# Designing a minibinder against a Leptospira DUF4168 domain-containing protein

The target was a DUF4168 domain-containing protein from Leptospira.

Target sequence: MKTIRTLCFLSLVWTAAFSFSHLQAEPKKEKPSTAPTPLLLESIGTLSAQGVYLTYMSIGALSDGFVAQVYDKEAAQSIMTSYVHLSKICQTQLSKLLKEGNLSSEDKKYIREIEITYGHLINQGQAIIDYIESSDQTHLKTFESNRLEAGKRIEKLIQQN

Starting binder sequence: SELDRFGRGPQDLYYAKLRKFAKENGISDEELFEFLRENGLLTEDGELDLLAFFNSDYFEAFQ

The predicted pose of the binder on its target:
């Protein structure tokens, strides 16, 4: 029943973009396009917005669990490193979509907001990793600044839909 | 918002450290709260505004 979805969603974006680019056989000047279909792009946008939402909650919950001593230092660092790594992968694929996906100006604006939000989540998660290693309280400033900015952007993204 | 409740732990930990520091210097929780309130360093919900505090002149004194 569930065949694909999951982490394959992100590779679907890149696969579709590459397939369209590779299949560009359009000698005439009609309406040829390598842009994603409207449904595919809407799906990518919705799933990516959900991705930042769930990542935000996960980073927040892990950080809260570390402070509450539910996770020890090594566990919190390891799990957060995974969250940061996966977020970088998502951000990189959205950046490629912005550059190579032949998107309209309006669609670029929406996808760029999600890509920027992943940047804030990456910085937020990394701040806790750095805090665990150094105990330098200035990392908590970086954590909080990015948490507030990510949260604000996520609320806006969700309200648009 | 519902999102704000995720990731508050580090900020709450820092506020607890600030209260401990204040107590060690003879400042009660209520005196600290009133000081923070008077200087615009509390959120509307009465919690520490961590960014405002880090950007204030008072952060350096706490170091």
């Amino acid at each position: 029943m569930k065949t694909i979805r999951t982490l394959c969603f992100l590779s679907l974006v890149w696969t579709a973009a590459f397939s369209f680019s590779h299949l560009q056989a359009e000698p005439k000047k009609e309406k040829p396009s390598t842009a994603p279909t409207p449904l595919l792009l809407e799906s990518i946008g919705t799933l990516s917005a959900q991705g930042v939402y769930l990542t935000y909650m996960s980073i927040g919950a892990l950080s809260d669990g570390f402070v509450a001593q539910v996770y020890d230092k090594e566990a919190a660092q390891s799990i957060m490193t995974s969250y940061v790594h996966l977020s970088k992968i998502c951000q990189t694929q959205l950046s490629k979509l912005l550059k190579e996906g032949n998107l309209s100006s309006e669609d670029k604006k929406y996808i760029r907001e999600i890509e920027i939000t992943y940047g804030h989540l990456i910085n937020q998660g990394q701040a806790i990793i750095d805090y665990i290693e150094s105990s330098d309280q200035t990392h908590l400033k970086t954590f909080e600044s990015n948490r507030l900015e990510a949260g604000k952007r996520i609320e806006k993204l969700i309200q648009q839909n | 918002s519902e999102l704000d409740r995720f990731g508050r732990g580090p900020q709450d930990l820092y506020y607890a450290k600030l209260r401990k520091f204040a107590k060690e210097n003879g400042i009660s929780d209520e005196e600290l709260f009133e000081f923070l309130r008077e200087n615009g360093l509390l959120t509307e919900d009465g919690e520490l505004d961590l960014l405002a505090f880090f950007n204030s002149d008072y952060f350096e004194a706490f170091q």

Every structure and outcome described here was computed, and none was measured.

## 1. R5L, G7P and L13F

In the starting binder, the first template, loop residue R5 grazed target D64, G7 hydrogen-bonded to D64 through its backbone, and L13 in helix 1 lay against target V67. With R5L, G7P and L13F, the design scored far below the template and could not be placed reliably on the target. Proline lacks an amide hydrogen and restricts the backbone, making G7P a plausible but unproven cause.

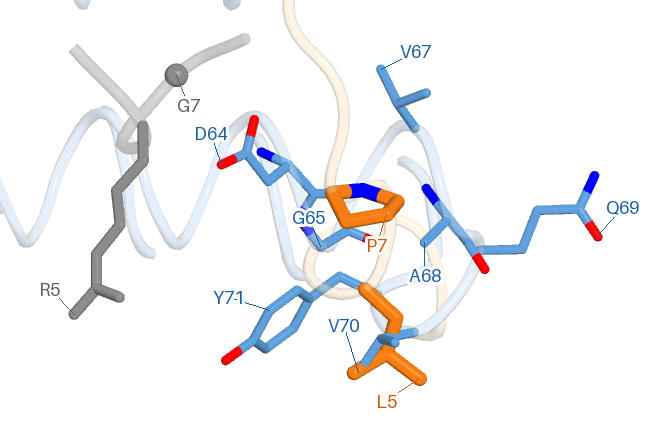
G7P and R5L overlaid on the template's pose near target D64 and V67, with old side chains gray, new ones orange and target residues blue. Throughout, dashed lines are the polar contacts of just the one model drawn; some don't hold up in repeat predictions, and the text doesn't count them.

## 2. R8S

Binder R8, in helix 1, made a backbone hydrogen bond to target D64 while sitting near the like charge of target R147. Changing it to serine was predicted to be deleterious. S8 kept the backbone bond, but binder D4 lost its salt bridge to R147. Arginine may have helped organize the neighboring loop enough to outweigh any repulsion.

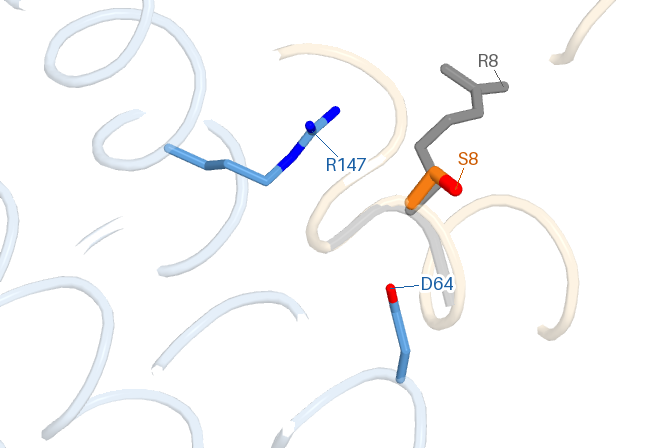
R8S beside target D64 and R147.

## 3. L50V and L51V

In binder helix 3, L50 touched target E144, and L51 spanned target E144, S145 and L148. Shortening both to valine gave a design that scored above the template and replaced it. V50 now met target L140, and V51 met target K141, E144 and S145, although binder K17 lost its hydrogen bond to target Y131. The smaller side chains perhaps fitted better toward L140 and K141, but neither change was tested alone.

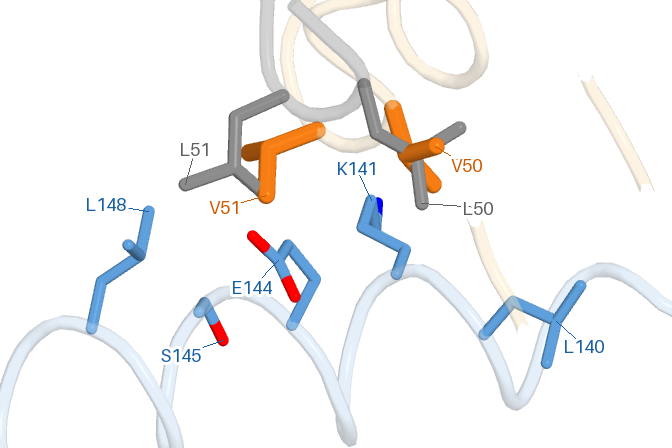
L50V and L51V with target L140, K141, E144, S145 and L148.

## 4. F6L and G7D

These changes fell in the binder's N-terminal loop, where F6 rested on target M57 and the backbones of F6 and G7 bonded to target R147 and D64, respectively. The pair was predicted to be strongly deleterious, and no dependable binding mode emerged. Aspartate at position 7 would bring bulk and negative charge close to D64, a likely problem, though F6L may also have contributed.

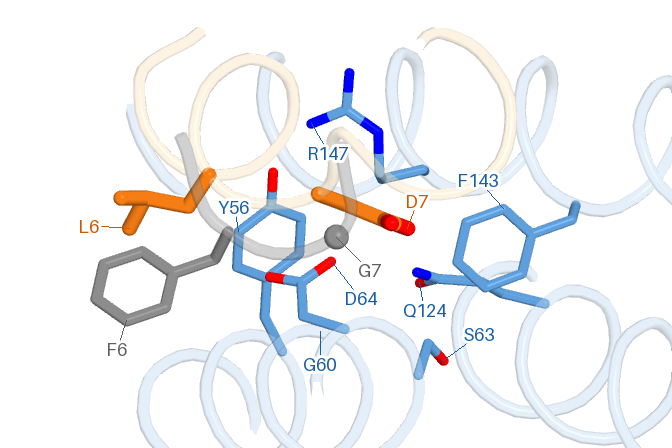
F6L and G7D overlaid on the template's pose near target Y56, G60, D64 and R147.

## 5. R8F and N55L

Hydrophobic residues replaced binder R8, whose backbone bonded to target D64, and N55 in helix 3, which hydrogen-bonded to target K141. The result scored far below the template, with its position on the target uncertain. Leucine cannot form side-chain hydrogen bonds, and removing R8 had already been costly, so either change could have been responsible.

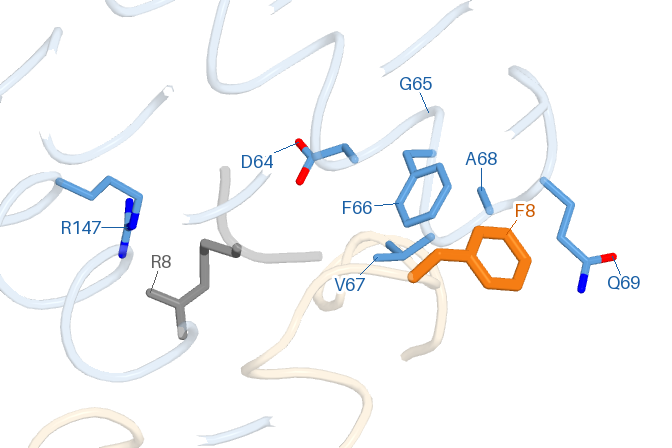
R8F overlaid on the template's pose near target D64, V67 and R147.

## 6. F54V

Binder F54 in helix 3 covered target Q137, L140 and K141. On this template, valine there was predicted to be strongly deleterious. The complex was too uncertain to read contacts from, which suggested that this version of the binder relied on the large ring to seat helix 3.

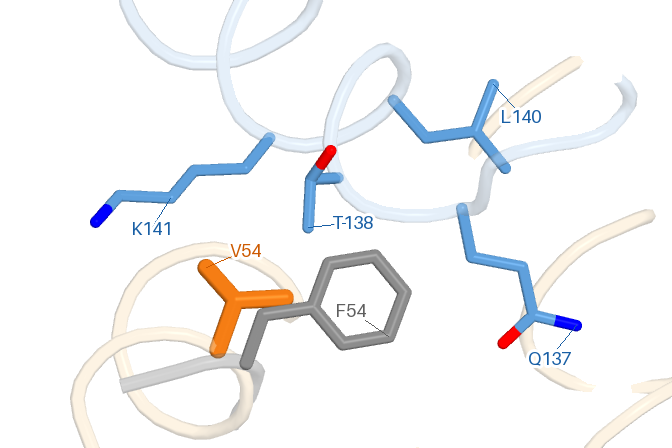
F54V with target Q137, T138, L140 and K141.

## 7. Y14M

Y14, in binder helix 1, leaned on target Q137 and L140. The methionine design scored below the template. M14 kept both partners, and binder F62 gained a contact with Q137, so the contacts did not explain the decline.

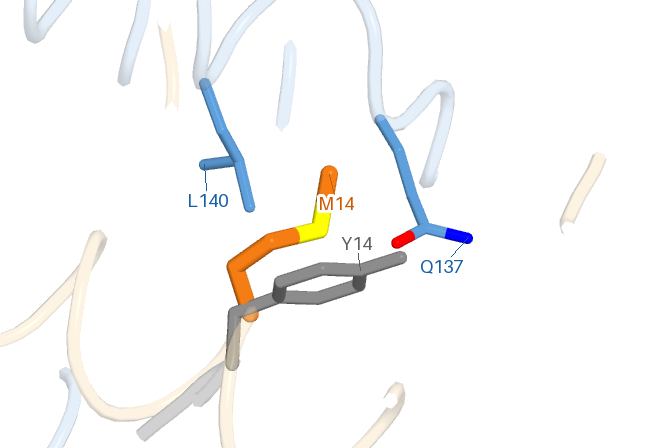
Y14M beside target Q137 and L140.

## 8. F6Y, G7Y and Q11N

Binder F6 contacted target M57 and R147, the G7 backbone bonded to target D64, and Q11 in helix 1 only brushed target E144 and R147. Together, F6Y, G7Y and Q11N scored far below the template and yielded no trustworthy complex. Every design replacing G7 had now fared this way, hinting that the loop needed glycine's small size or backbone freedom, although other changes always came with it.

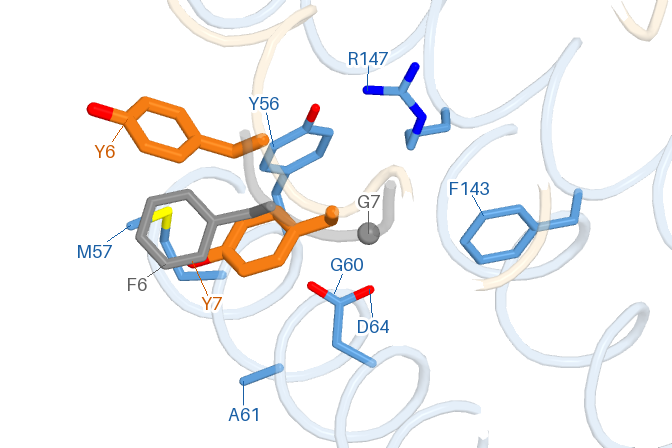
F6Y and G7Y near target M57, G60, D64 and R147.

## 9. F6P, N25K and N55D

Binder F6 lay on target M57 and bonded through its backbone to target R147, N25 in helix 1 had no lasting target contact, and N55 hydrogen-bonded to target K141. The combination of F6P, N25K and N55D was predicted to be beneficial and became the template.

P6 kept the old contacts and added target Y56, while D55 formed a salt bridge with K141. Binder E2 gained a hydrogen bond to target Y53, and binder P10 and Q11 reached target I128 and E144, respectively. Binder S1 lost its bond to target E155, and D4 its salt bridge to R147. Proline may have stiffened the loop in a useful shape, and aspartate complemented the lysine's charge, but the credit could not be divided.

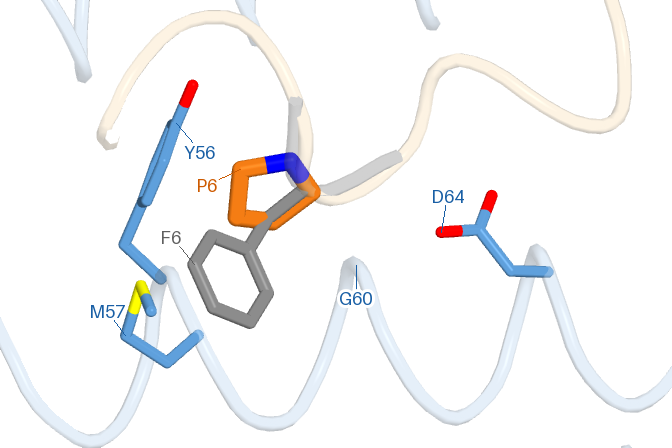
F6P with target Y56, M57, G60 and D64.

## 10. P10S, V50A and D55A

P10 in binder helix 1 nestled among target S63, V67, I128 and F143, while V50 touched target L140 and D55 paired with target K141. Changing them to serine, alanine and alanine was predicted to be strongly deleterious, leaving no reliable placement. Giving up nonpolar surface on two helices along with a salt bridge probably removed too much support.

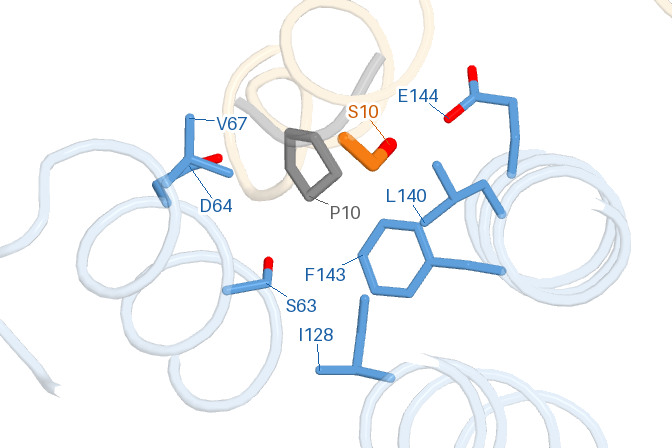
P10S among target S63, V67, I128 and F143.

## 11. G9A

Binder G9, near the start of helix 1, made a backbone hydrogen bond to target D64. Alanine was predicted to be neutral and was not carried forward. A9 preserved the bond and added packing against target D64 and V67, and binder P6 reached target G60, but binder E2 lost its bond to target Y53. There seemed to be room for a methyl group, with no net reward.

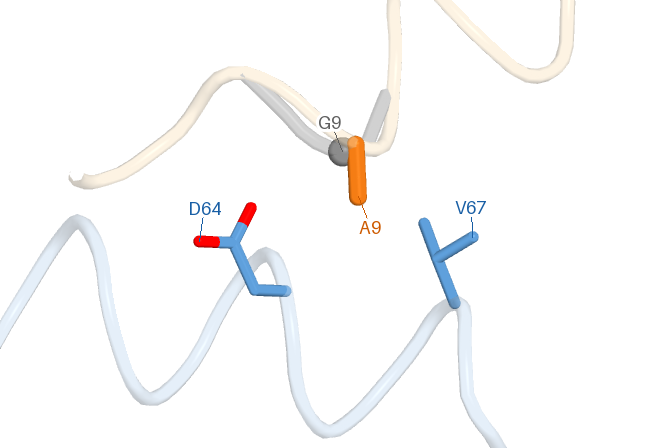
G9A beside target D64 and V67.

## 12. D4R

In the binder loop, D4 now held target R147 only through a backbone hydrogen bond. With its charge reversed, the design scored about level with the template, which was retained. R4 kept that bond, while binder V50 lost contact with target L140. A main-chain interaction would explain the tolerance for such a different side chain.

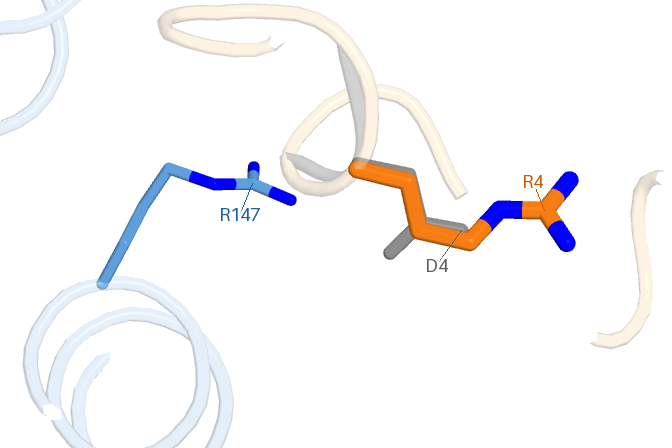
D4R beside target R147.

## 13. E2Q, P6D and K17F

Binder E2 hydrogen-bonded to target Y53, P6 sat on target Y56 and M57 and bonded to R147, and K17 in helix 1 skimmed target Y131 and Q137. The design carrying E2Q, P6D and K17F scored far below the template.

Q2 made a backbone bond to target E155, F17 met Q137, and D6 kept the R147 bond but lost proline's packing. Among other shifts, binder D4 regained its salt bridge, while binder Q11 and V50 lost packing. Placing a carboxylate by Y56 and M57 was plausibly the main cost, though it was not isolated.

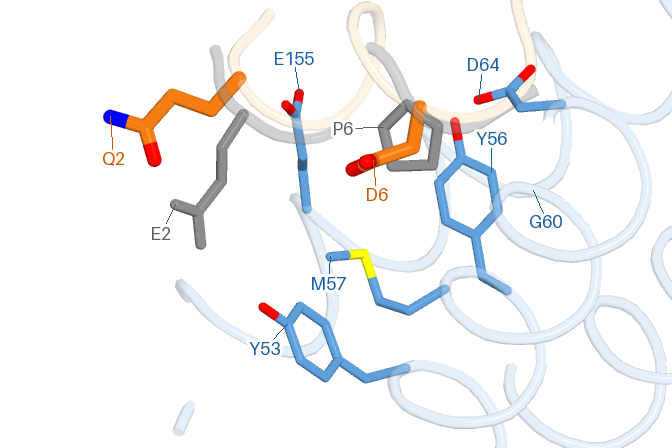
P6D and E2Q with target Y53, Y56, M57 and E155.

## 14. R8V

Binder R8 still bonded to target D64 through its backbone and lay near target R147. Valine alone was predicted to be strongly deleterious, with no convincing docked arrangement. Its branched side chain may have suited the first helical turn poorly. Since serine had also fallen short, as had the design containing phenylalanine, arginine probably contributed something its target contacts did not reveal.

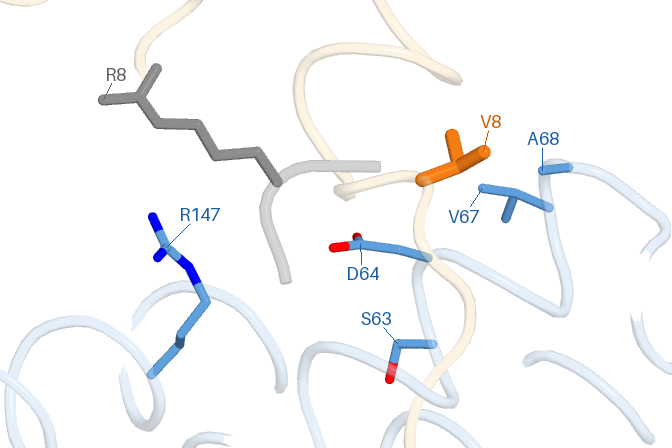
R8V overlaid on the template's pose near target D64, V67 and R147.

## 15. P10R

Binder P10 occupied the largely nonpolar patch formed by target S63, V67, I128 and F143. With arginine there, the design scored far below the template. R10 touched only target V67 and L140, and binder E2, Q11 and Y14 lost contacts, although F54 and F59 gained some. A long, charged side chain apparently could not fit where the compact ring had.

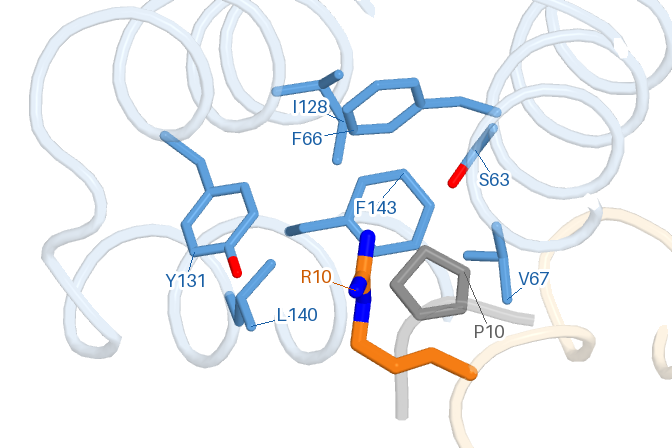
P10R among target S63, V67, I128, L140 and F143.

## 16. F54V

The change from design 6 returned on a template that had since acquired F6P, N25K and N55D, and in which binder F54 touched target Q137, T138 and K141. This time it was predicted to be beneficial, and the design became the template. V54 stayed against T138 and K141, while F59 in binder helix 4 took over Q137. Perhaps the neighboring D55 salt bridge now steadied helix 3 enough to make the ring dispensable.

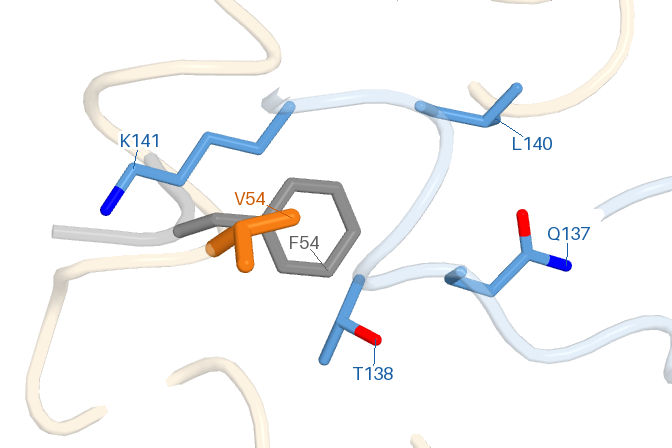
F54V beside target Q137, T138, L140 and K141.

## 17. D12R, Y14M and L41F

Binder D12 in helix 1 and L41 in a loop had no persistent target contacts, whereas Y14 rested on target Q137 and L140. With D12R, Y14M and L41F, the design scored above the template and was adopted.

M14 kept both partners, and binder L13, V50 and F62 gained contacts with target Y131, K141 and Q137, respectively. Binder P10 lost target I128, and Q11 lost target E144. Since Y14M alone had been deleterious earlier, the gain may have come from its companions or from the altered template.

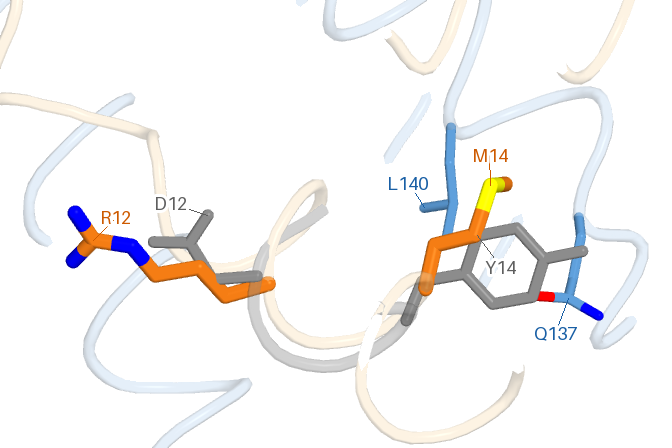
Y14M and D12R with target Q137 and L140.

## The final design

Design 17 was the best overall and scored far above the start. It carried F6P, D12R, Y14M, N25K, L41F, L50V, L51V, F54V and N55D, and its interface was predicted with confidence.

Final binder sequence: SELDRPGRGPQRLMYAKLRKFAKEKGISDEELFEFLRENGFLTEDGELDVVAFVDSDYFEAFQ

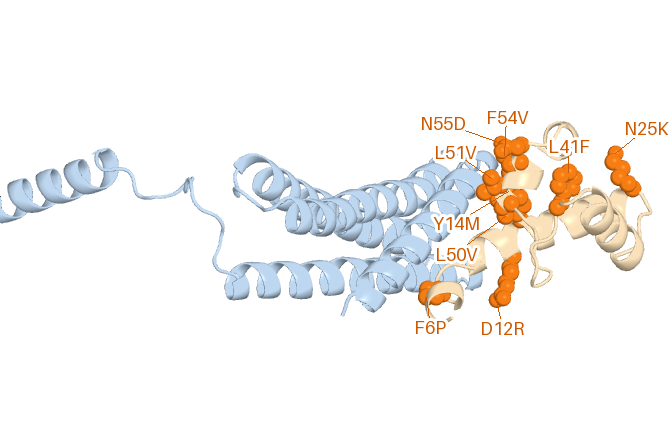
The final complex, with the target pale blue, the binder pale orange and side chains that differ from the start as orange spheres.

## What the predictions favored

In the binder's N-terminal loop, the predictions favored nonpolar side chains: L3, never varied, against target Y53, Y56 and I154, and P6 against target Y56, M57 and G60. Backbone hydrogen bonds tied binder positions 4 and 6 to target R147, and positions 7 to 9 to target D64. That stretch did best with glycine at 7, arginine at 8 and glycine or alanine at 9, followed by a compact P10 on target S63, V67 and F143.

Farther along, binder L13 and M14 supplied nonpolar contact with target V67, Y131, Q137 and L140. Helix 3 did best with valines at 50, 51 and 54 along target T138 to S145, and an aspartate at 55 facing target K141. Binder F59 and F62 added aromatic contact with target Q137.

The predictions argued against replacing binder R8 or putting arginine at 10 and, less directly, against replacing G7, putting an acid at 6 or changing P10, V50 and D55 to small residues together. Valine at 54 was favored only after P6, K25 and D55 were in place, so its predicted benefit depended on the rest of the binder.